Target, small ribosomal subunit protein uS4: MGDPRRLKKKYTGPGHPWQKARIEEEAKLKKEFGYVRKKEIWKIQSMLRNFRGIARRLIGARGKEREREQLINRLIRLGLVEPGATLDDVLDLTIRDLSERRLQTIVYRKKMAASLKQARQLIVHKHIAVNGKVVTSPNYLVLKDDVVEYAKSSPLRNEEHPVRKQLLEPEKKTKVVKQDE

Starting nanobody: QVQLQESGGGLVQAGGSLRLSCAASGHTSSIEIMGWFRQAPGKEREFVGAITRVYGVTSYADSVKDRFTISRDNAKNTVYLEMNNLKPEDTAVYYCAAETWENDDGDPDLDKLYWGQGTQVTVSS

In silico complex, binder last:
């Protein structure tokens, strides 16, 4: 018995005020992590929901020790939980936790780029390698033990490159450089 | 799987203030949005305000803007509604509501939210 009435899923007019809060939340996420397309966020959200969903089912299940270990070990490899983590720790994961494991974020956090925008550009233009292999996806999830470095073919391996010199200097923001230092 | 318990309701004179609390228990880590609705006698339940889990984004009904403030304490899994400059038309049963990631389909549906039992707020003239 299907309900013949169907509410609109998305529209540009005044939405339910509850949905408005969610939309603003997404805008803040885009600003904090440099997401460009909604598909990028959706992929990370989907992954998070999948992890949480598996964890929730396993909390209620008996005799699922192998599946529990497989989930926890996968999340340890991703750097999202520590060894000894519980399924409750998985349920506590947030979109921000997963966003920190994106290659774009890692490149920025490691100070290989001066901004999230620049980090994205370096990745897309083949300047970044993970475990010696060039990766061009900003949304690539970096494992805890992955080695992220400038690609062997990139001129940016040279610390004398103009881009590298700019990274080693404090961001100016069109303001006077501090004189005491 | 999420239980919500409101407290803090009561009788207050017009122009007064009141703070409601909503404590969540159970699978509280699945909550993405918490908020408040209210229902006056003979009227439909109406939205009051909401707050999101990660960034704390707030949204309010126009009728309560600038008078009500929603805040949260994530350590206690509790959401507060601070109501100032109360008016007799604010008299209602106030319900805490929560949306979890299982109900994240983009269109709020009151049947998909978790609800508290409600707390009465009465504003006298």
């Amino acid at each position: 018995m299907g309900d013949p009435r169907r509410l609109k899923k998305k529209y540009t007019g005044p939405g339910h005020p509850w949905q408005k809060a969610r939309i603003e939340e997404e805008a803040k996420l885009k600003k904090e992590f440099g997401y460009v397309r909604k598909k990028e966020i959706w992929k990370i959200q989907s992954m998070l929901r999948n992890f949480r969903g598996i964890a929730r089912r396993l909390i209620g299940a008996r005799g699922k020790e192998r599946e529990r270990e497989q989930l926890i070990n996968r999340l340890i490899r991703l750097g999202l939980v520590e060894p000894g983590a519980t399924l409750d720790d998985v349920l506590d994961l947030t979109i921000r936790d997963l966003s920190e494991r994106r290659l774009q974020t890692i490149v920025y956090r490691k100070k290989m780029a001066a901004s999230l925008k620049q980090a994205r550009q370096l990745i897309v233009h083949k300047h970044i390698a993970v475990n010696g292999k060039v990766v061009t996806s900003p949304n690539y999830l970096v494992l805890k033990d992955d080695v992220v470095e400038y690609a062997k073919s990139s001129p940016l391996r040279n610390e004398e490159h103009p881009v590298r010199k700019q990274l080693l200097e404090p961001e100016k923001k069109t303001k006077v450089v501090k004189q005491d230092e | 799987q999420v239980q919500l318990q409101e407290s803090g309701g009561g009788l207050v004179q017009a122009g007064g203030s009141l703070r409601l609390s909503c404590a969540a228990s159970g699978h509280t880590s699945s909550i993405e949005i918490m908020g408040w609705f209210r229902q006056a006698p003979g009227k439909e339940r109406e939205f009051v305000g909401a707050i999101t889990r990660v960034y704390g984004v707030t949204s309010y009904a126009d009728s309560v803007k600038d008078r009500f403030t929603i805040s949260r304490d994530n350590a206690k899994n509790t959401v507060y509604l601070e109501m100032n400059n109360l008016k007799p038309e604010d008299t209602a049963v106030y319900y805490c509501a929560a949306e979890t990631w299982e109900n994240d389909d983009g269109d709020p549906d009151l049947d998909k939210l978790y609800w508290g039992q409600g707390t009465q707020v009465t504003v006298s003239s």

The site is largely helical. The target's Trp18 is surrounded by the nanobody's Ile33, Phe37, Phe47, Ala50, Ala97, Glu99 and Leu113. CDR2 hydrogen-bonds to target Glu25 and Glu32, while acidic CDR3 side chains form salt bridges with target Arg22, Arg49 and Arg56.

All structures and binding effects described here are computational predictions, not measurements. Each mutant changes one nanobody residue in the working design, the best so far, and is compared with it. Numbering runs sequentially along each chain rather than following an antibody scheme.

## Ala98 to Trp

Mutating Ala98 to Trp in CDR3 leaves predicted affinity about the same. The alanine only grazes target Trp18, and the much larger indole finds no lasting partner. The pose shifts, trading some contacts for others, and the starting nanobody remains the working design.

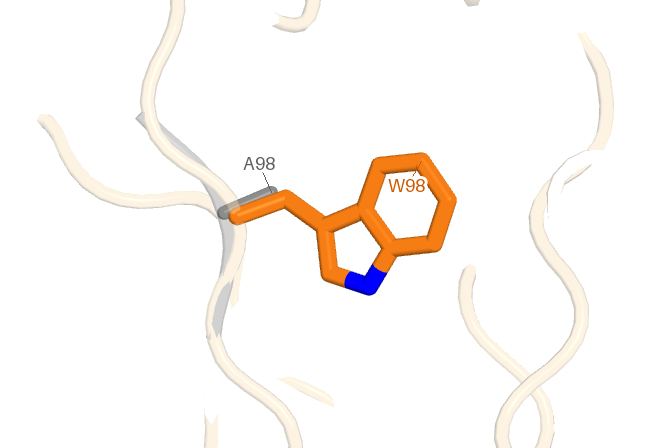
Ala98 to Trp, with no target residue close enough to draw; close-ups show the old side chain in gray, the new in orange and target residues in blue. The close-ups each come from a single predicted structure, whose polar contacts are dashed; the text goes by what most predictions agree on, which may be fewer bonds.

## Thr52 to Ile

With Thr52 changed to Ile in CDR2, the mutant ranks far worse. Threonine rests against target Ala21 and Glu25 and hydrogen-bonds to the glutamate. Isoleucine is similarly branched but larger and has no hydroxyl, so it probably leaves that carboxylate without a partner. This is an inference, since the mutant cannot be placed reliably on the target. Thr52 stays.

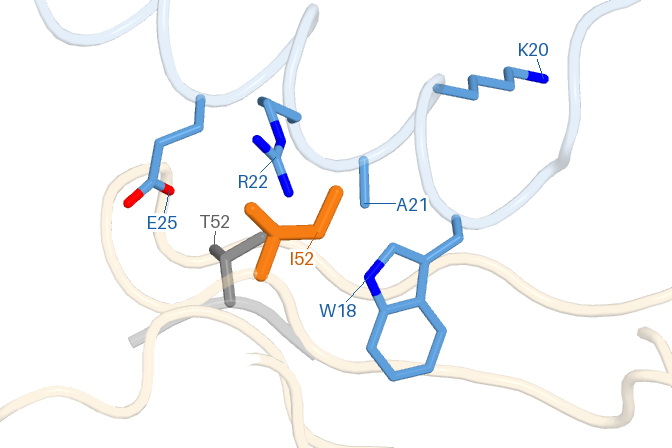
Thr52 to Ile, overlaid on the earlier pose beside target Ala21, Arg22 and Glu25.

## Gly106 to Asp

Gly106 to Asp, in CDR3, has a neutral predicted effect. The glycine backbone hydrogen-bonds to target Gln19, whereas the aspartate only brushes target Arg22 and Trp42 in a shifted pose. The new charge forms no salt bridge, and nanobody Asp104 loses its own with Arg22. Glycine is kept.

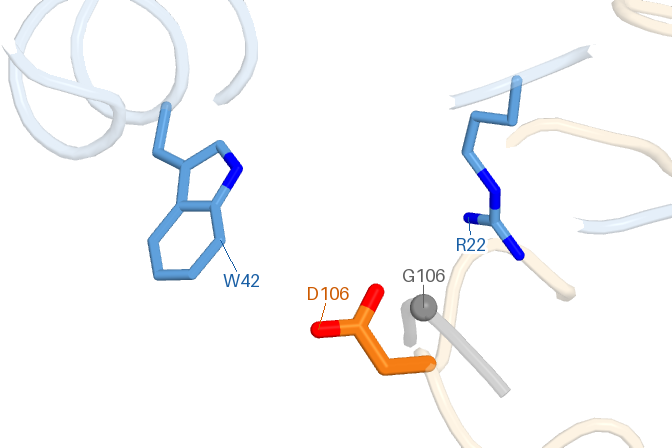
Gly106 to Asp, with target Arg22 and Trp42.

## His27 to Asn

Replacing His27 with Asn in CDR1 barely alters the ranking. Histidine makes marginal contact with target Leu91, while the asparagine amide lies against target Arg56 and hydrogen-bonds to it. As the pose moves, nanobody Glu102 stops packing against that same arginine, so gain and loss may cancel. His27 remains.

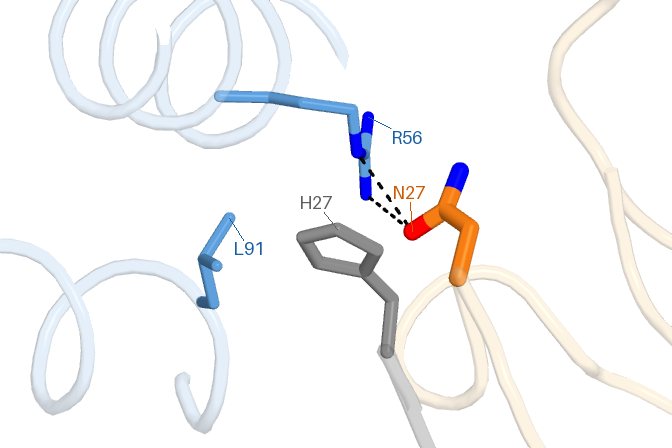
His27 to Asn, with target Arg56 and Leu91.

## Ala98 to Asp

Changing Ala98 to Asp increases predicted affinity. Like alanine, aspartate only skims target Trp18. The pose shifts and sheds contacts, including the salt bridge from nanobody Asp104 to target Arg22, so the contacts do not explain the gain. This mutant becomes the working design.

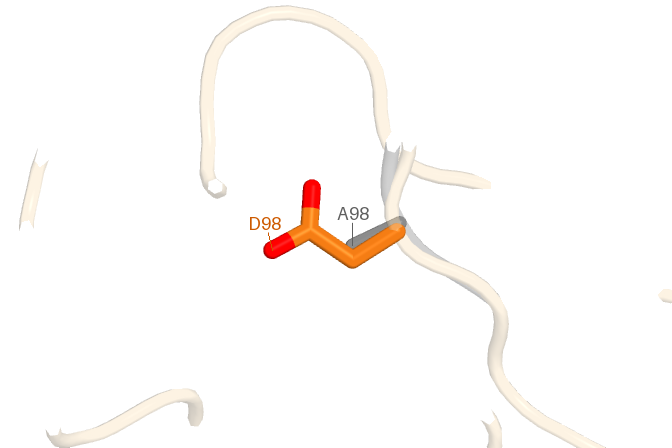
Ala98 to Asp, with no target residue near enough to show.

## Leu110 to Trp

The Leu110 to Trp mutant, in CDR3, ranks level with the working design. Leucine sits against target Tyr11; in a shifted pose, tryptophan lies on target Gln19 and Arg22 instead. The larger ring seems to exchange one contact patch for another, and it is not adopted.

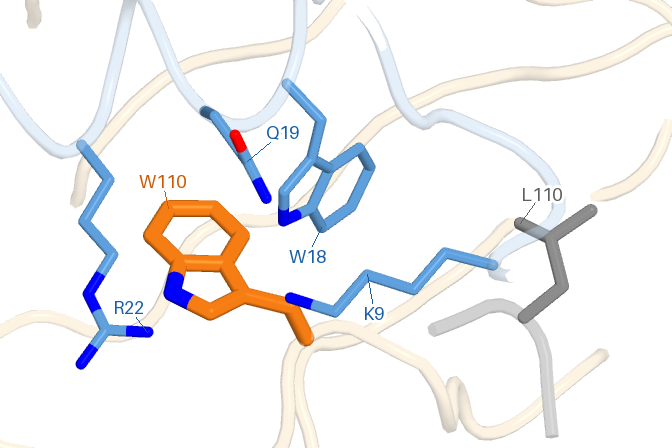
Leu110 to Trp, with target Trp18, Gln19 and Arg22.

## Gly106 to Ser

Predicted affinity holds steady when Gly106 becomes Ser. In the current working design the glycine has no persistent target contact, and although the pose moves, the serine hydroxyl finds none either. Gly106 stays.

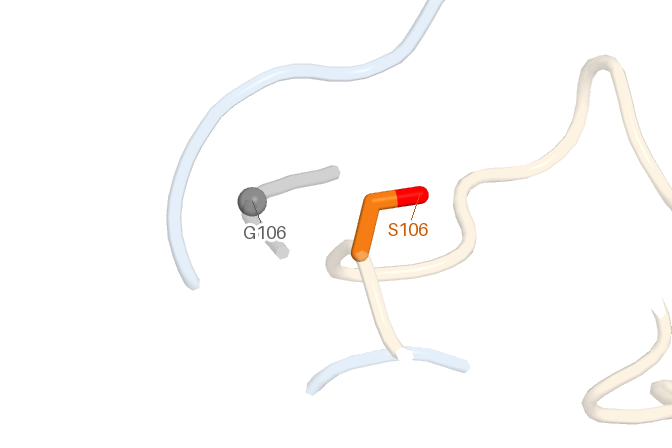
Gly106 to Ser, with no target residue within drawing range.

## Asp107 to Gly

Mutating Asp107 to Gly in CDR3 makes predicted affinity rise. The aspartate has no stable target contact by now, and glycine only grazes target Trp42. The new contacts appear elsewhere: the pose shifts, bringing nanobody Leu113 against target Gly13 and framework Trp115 against target Thr12. Glycine's backbone freedom may let the loop settle more closely. The working design now carries Asp98 and Gly107.

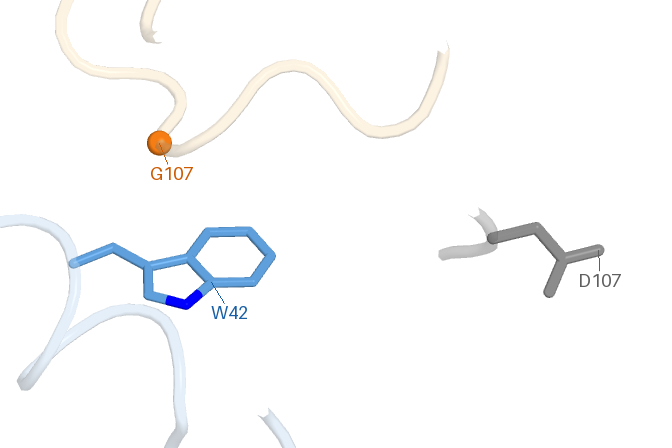
Asp107 to Gly, with target Trp42.

## Asp111 to Leu

With Asp111 changed to Leu in CDR3, the nanobody is predicted to bind worse. Asp111 makes a backbone-to-backbone hydrogen bond with target Gly13, whereas leucine turns up against target Arg22 in a shifted pose. Nanobody Trp101 leaves target Gln45 and Ser46, and nanobody Pro108 leaves target Trp42. The bulky hydrophobic group appears to pull the loop out of place, and the mutation is dropped.

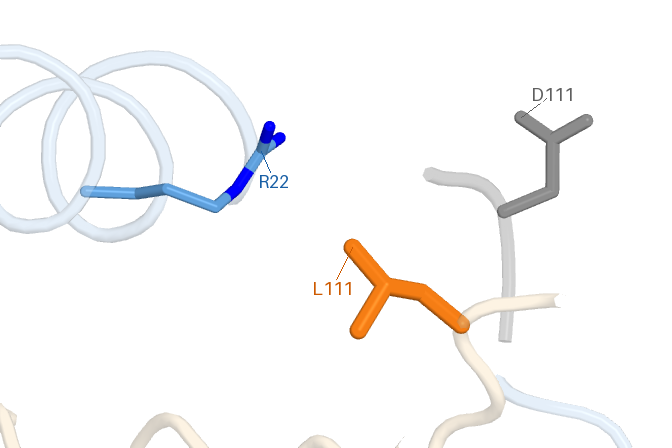
Asp111 to Leu, with target Arg22.

## Asp111 to Ala

Asp111 to Ala leaves the ranking essentially unchanged. The backbone bond to target Gly13 gives way to faint contact with Gly13 and Pro14, but the pose holds. Neither that bond nor the charge therefore seems essential, which suggests that leucine's cost comes from rearranging the loop. Asp111 is retained.

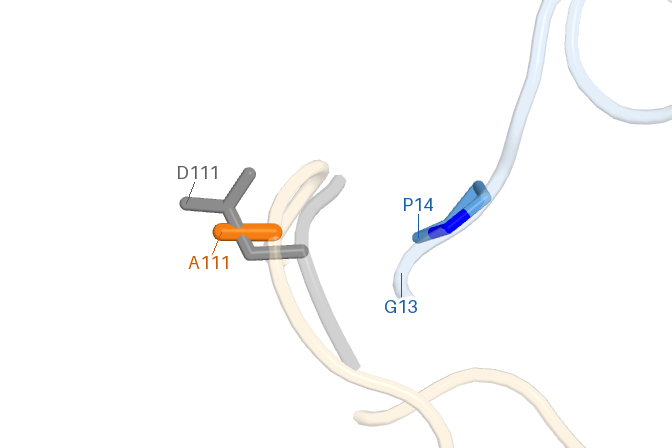
Asp111 to Ala, with target Gly13 and Pro14.

## Pro108 to Tyr

For Pro108 to Tyr, also in CDR3, the predicted effect is negative. Proline nestles against target Arg22 and Trp42; tyrosine keeps Arg22 but swaps Trp42 for Gln19. In the shifted pose, nanobody Phe47 gains target His16, but nanobody Leu113 loses target Gly13 and Pro14, and Trp101 loses target Ser46. Proline's compact, rigid ring probably helps shape the loop, and it stays.

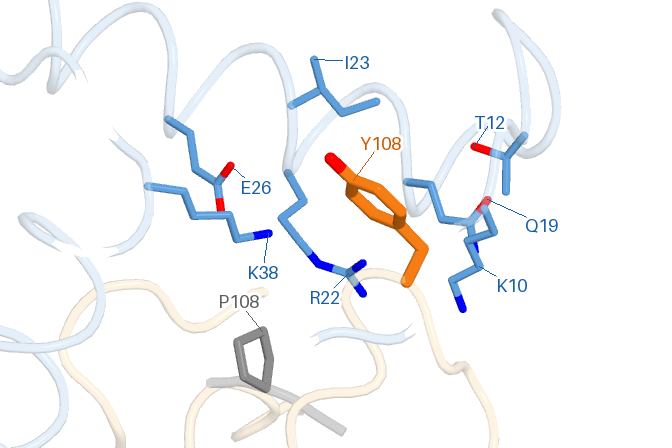
Pro108 to Tyr, with target residues including Gln19 and Arg22.

## Gly26 to Trp

The CDR1 mutant Gly26 to Trp is predicted to bind about as well as the working design. Glycine scarcely reaches target Arg56, while the indole finds a hydrophobic patch at target Ile59 and Leu91. The pose shifts, however, and nanobody Trp101, Leu113 and Trp115 each lose a contact, perhaps offsetting the new packing. Glycine remains.

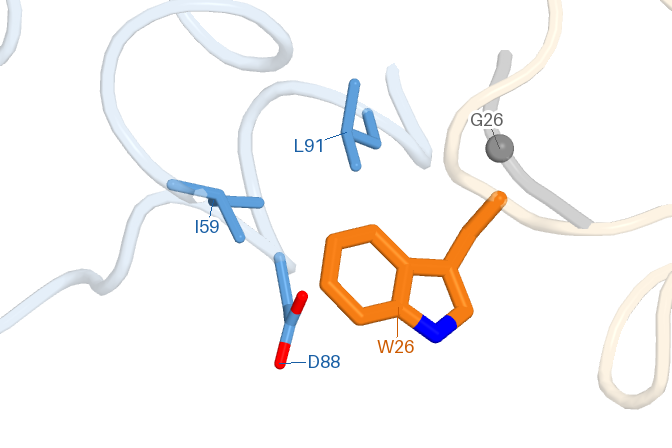
Gly26 to Trp, with target Ile59, Asp88 and Leu91.

## Lys112 to Gln

Changing Lys112 to Gln in CDR3 has no clear predicted effect. Lysine lightly touches target Thr12 to Pro14, and glutamine is just as loosely associated with target Arg5, Arg6, Leu7 and Lys9. Removing a positive charge near this basic stretch might be expected to help, but these contacts may be too slight to matter. Lys112 is kept.

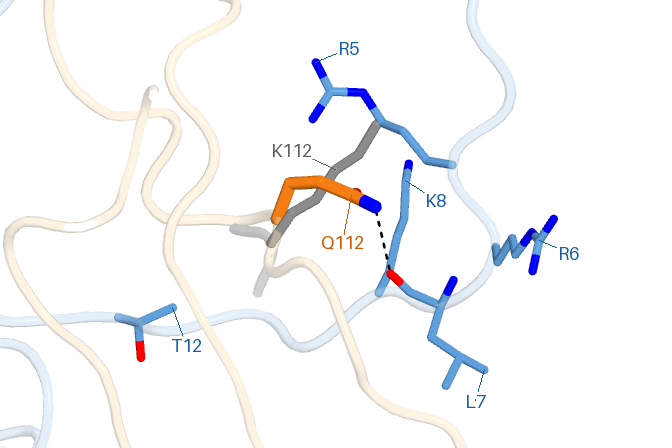
Lys112 to Gln, with target Arg5 to Lys8 and Thr12.

## Gly26 to Phe

Gly26 to Phe ranks about the same as the working design. The phenyl ring extends glycine's marginal contact into packing against target Arg56 and Leu91. The pose shifts, with the same losses at nanobody Trp101, Leu113 and Trp115 as in the tryptophan mutant. Both aromatics seem to buy CDR1 contact at the expense of contacts elsewhere, so Gly26 stays.

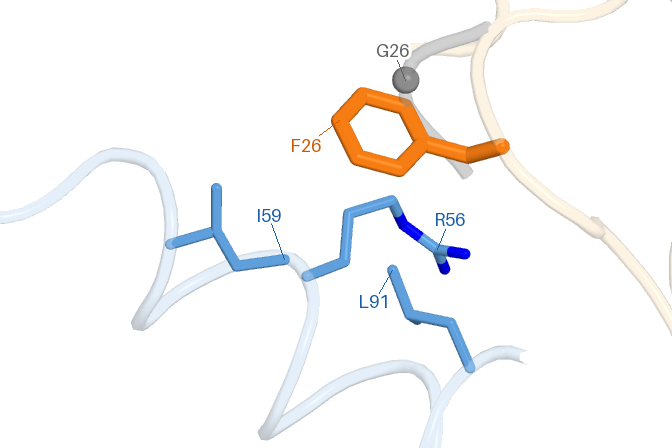
Gly26 to Phe, with target Arg56, Ile59 and Leu91.

## Ser29 to Asn

When Ser29 in CDR1 becomes Asn, predicted affinity hardly moves. Serine touches target Leu91 and hydrogen-bonds through its backbone to target Arg52. With asparagine, the backbone bond goes to target Arg56 and the leucine contact disappears. Either arginine seems an adequate partner, and the working design is unchanged.

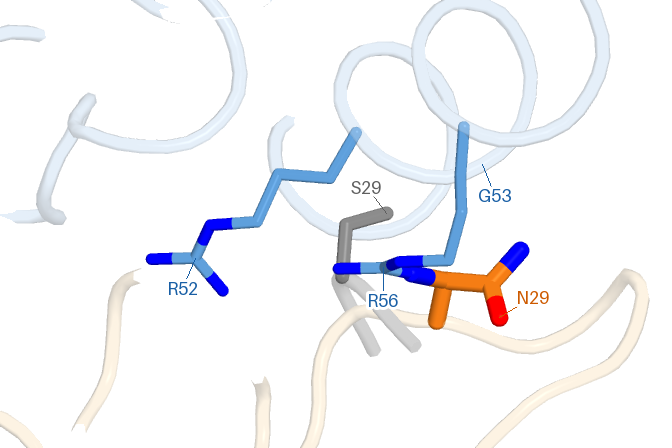
Ser29 to Asn, with target Arg52, Gly53 and Arg56.

## Glu99 to Phe

Mutating Glu99 to Phe in CDR3 decreases predicted affinity. Glutamate lies against target Trp18 and forms a salt bridge with target Arg22; phenylalanine holds on to neither. The pose shifts, and nanobody Ile33 and Ala50 also come away from Trp18, despite new contacts from His27 and Trp101. The charge pair probably helps hold this part of the interface together. Glu99 stays.

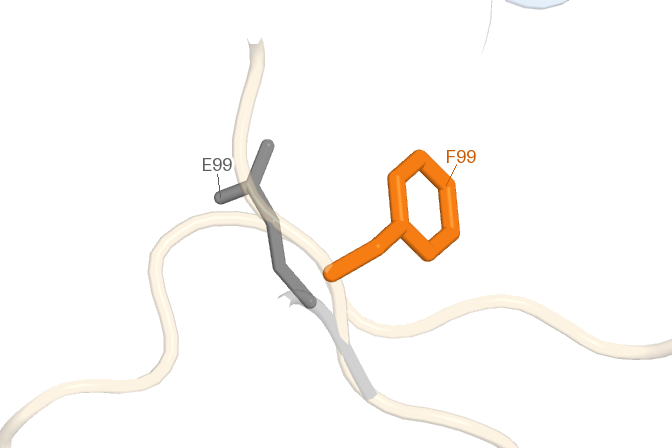
Glu99 to Phe, with no target residue close enough to appear.

## Leu113 to Ile

Leu113 to Ile, in CDR3, ranks worse. Leucine fits against target Gly13, Pro14 and Trp18, and its backbone hydrogen-bonds to that of target Thr12. Isoleucine keeps none of these reliably, and nanobody Trp115 also loses Thr12 as the pose shifts. The two side chains are equal in size, so branching closer to the backbone is the likely problem. Leucine is retained.

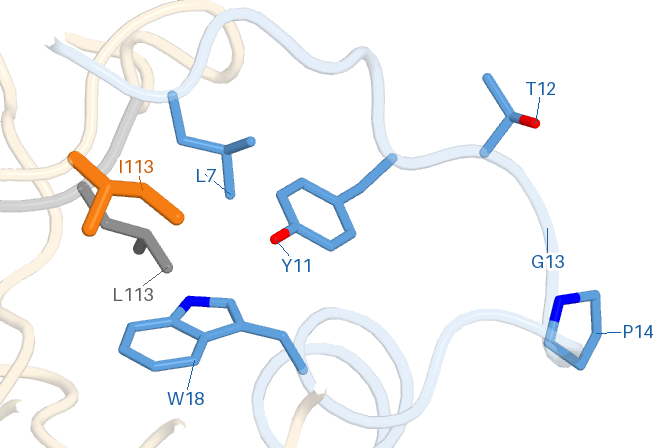
Leu113 to Ile, with target Thr12, Gly13, Pro14 and Trp18.

## Ser30 to Thr

The predicted effect of Ser30 to Thr in CDR1 is negligible. Serine rests on target Arg49, which threonine only brushes. Nanobody Arg53 gains contact with target Arg52, while nanobody Leu113 loses target Gly13. The extra methyl brings no net benefit and is not carried forward.

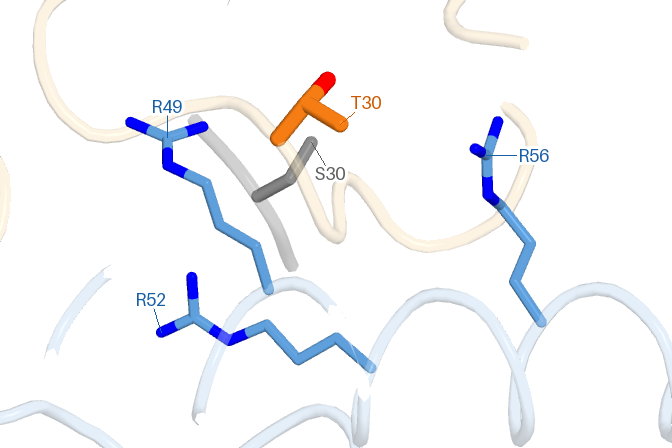
Ser30 to Thr, with target Arg49, Arg52 and Arg56.

## The resulting design

The best design overall combines Ala98 to Asp with Asp107 to Gly. It ranks far better than the starting nanobody, and its interface is predicted with moderate confidence.

Final nanobody: QVQLQESGGGLVQAGGSLRLSCAASGHTSSIEIMGWFRQAPGKEREFVGAITRVYGVTSYADSVKDRFTISRDNAKNTVYLEMNNLKPEDTAVYYCADETWENDDGGPDLDKLYWGQGTQVTVSS

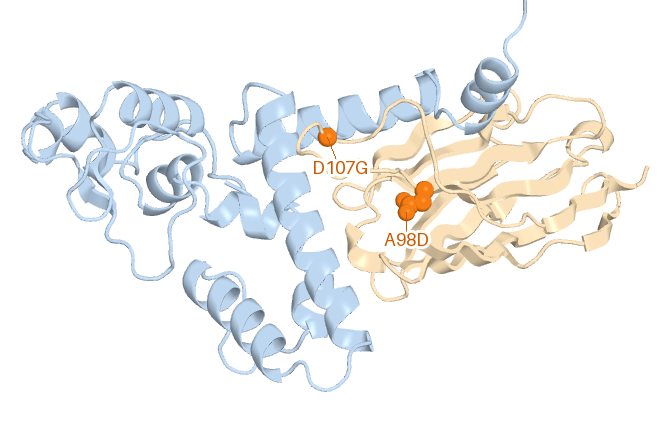
The final complex, with the target in pale blue, the nanobody in pale orange and the mutated positions 98 and 107 as orange spheres.

The predictions favor a hydrophobic cradle for target Trp18, built from nanobody Ile33, Phe37, Phe47, Ala50, Ala97 and Leu113, with an acid at position 99 pairing with target Arg22. In CDR2 they favor the small hydroxyl-bearing Thr52 facing target Glu25, supported by backbone bonds from Val54 and Tyr55 and by the tyrosine's bond to target Glu32. In CDR3, Trp101 and the compact Pro108 lie against target Trp42, while Leu113 follows target Thr12 to Pro14. Aspartate is preferred at 98 and glycine at 107, though neither makes much direct contact.

The predictions argue against replacing Thr52 or Glu99 with hydrophobic side chains, adding bulk at 108 or 111, and moving the branch point at 113. The mutations tried at nanobody positions 26, 27, 29, 30, 106, 110 and 112 are tolerated but bring no predicted gain, even when they add a contact.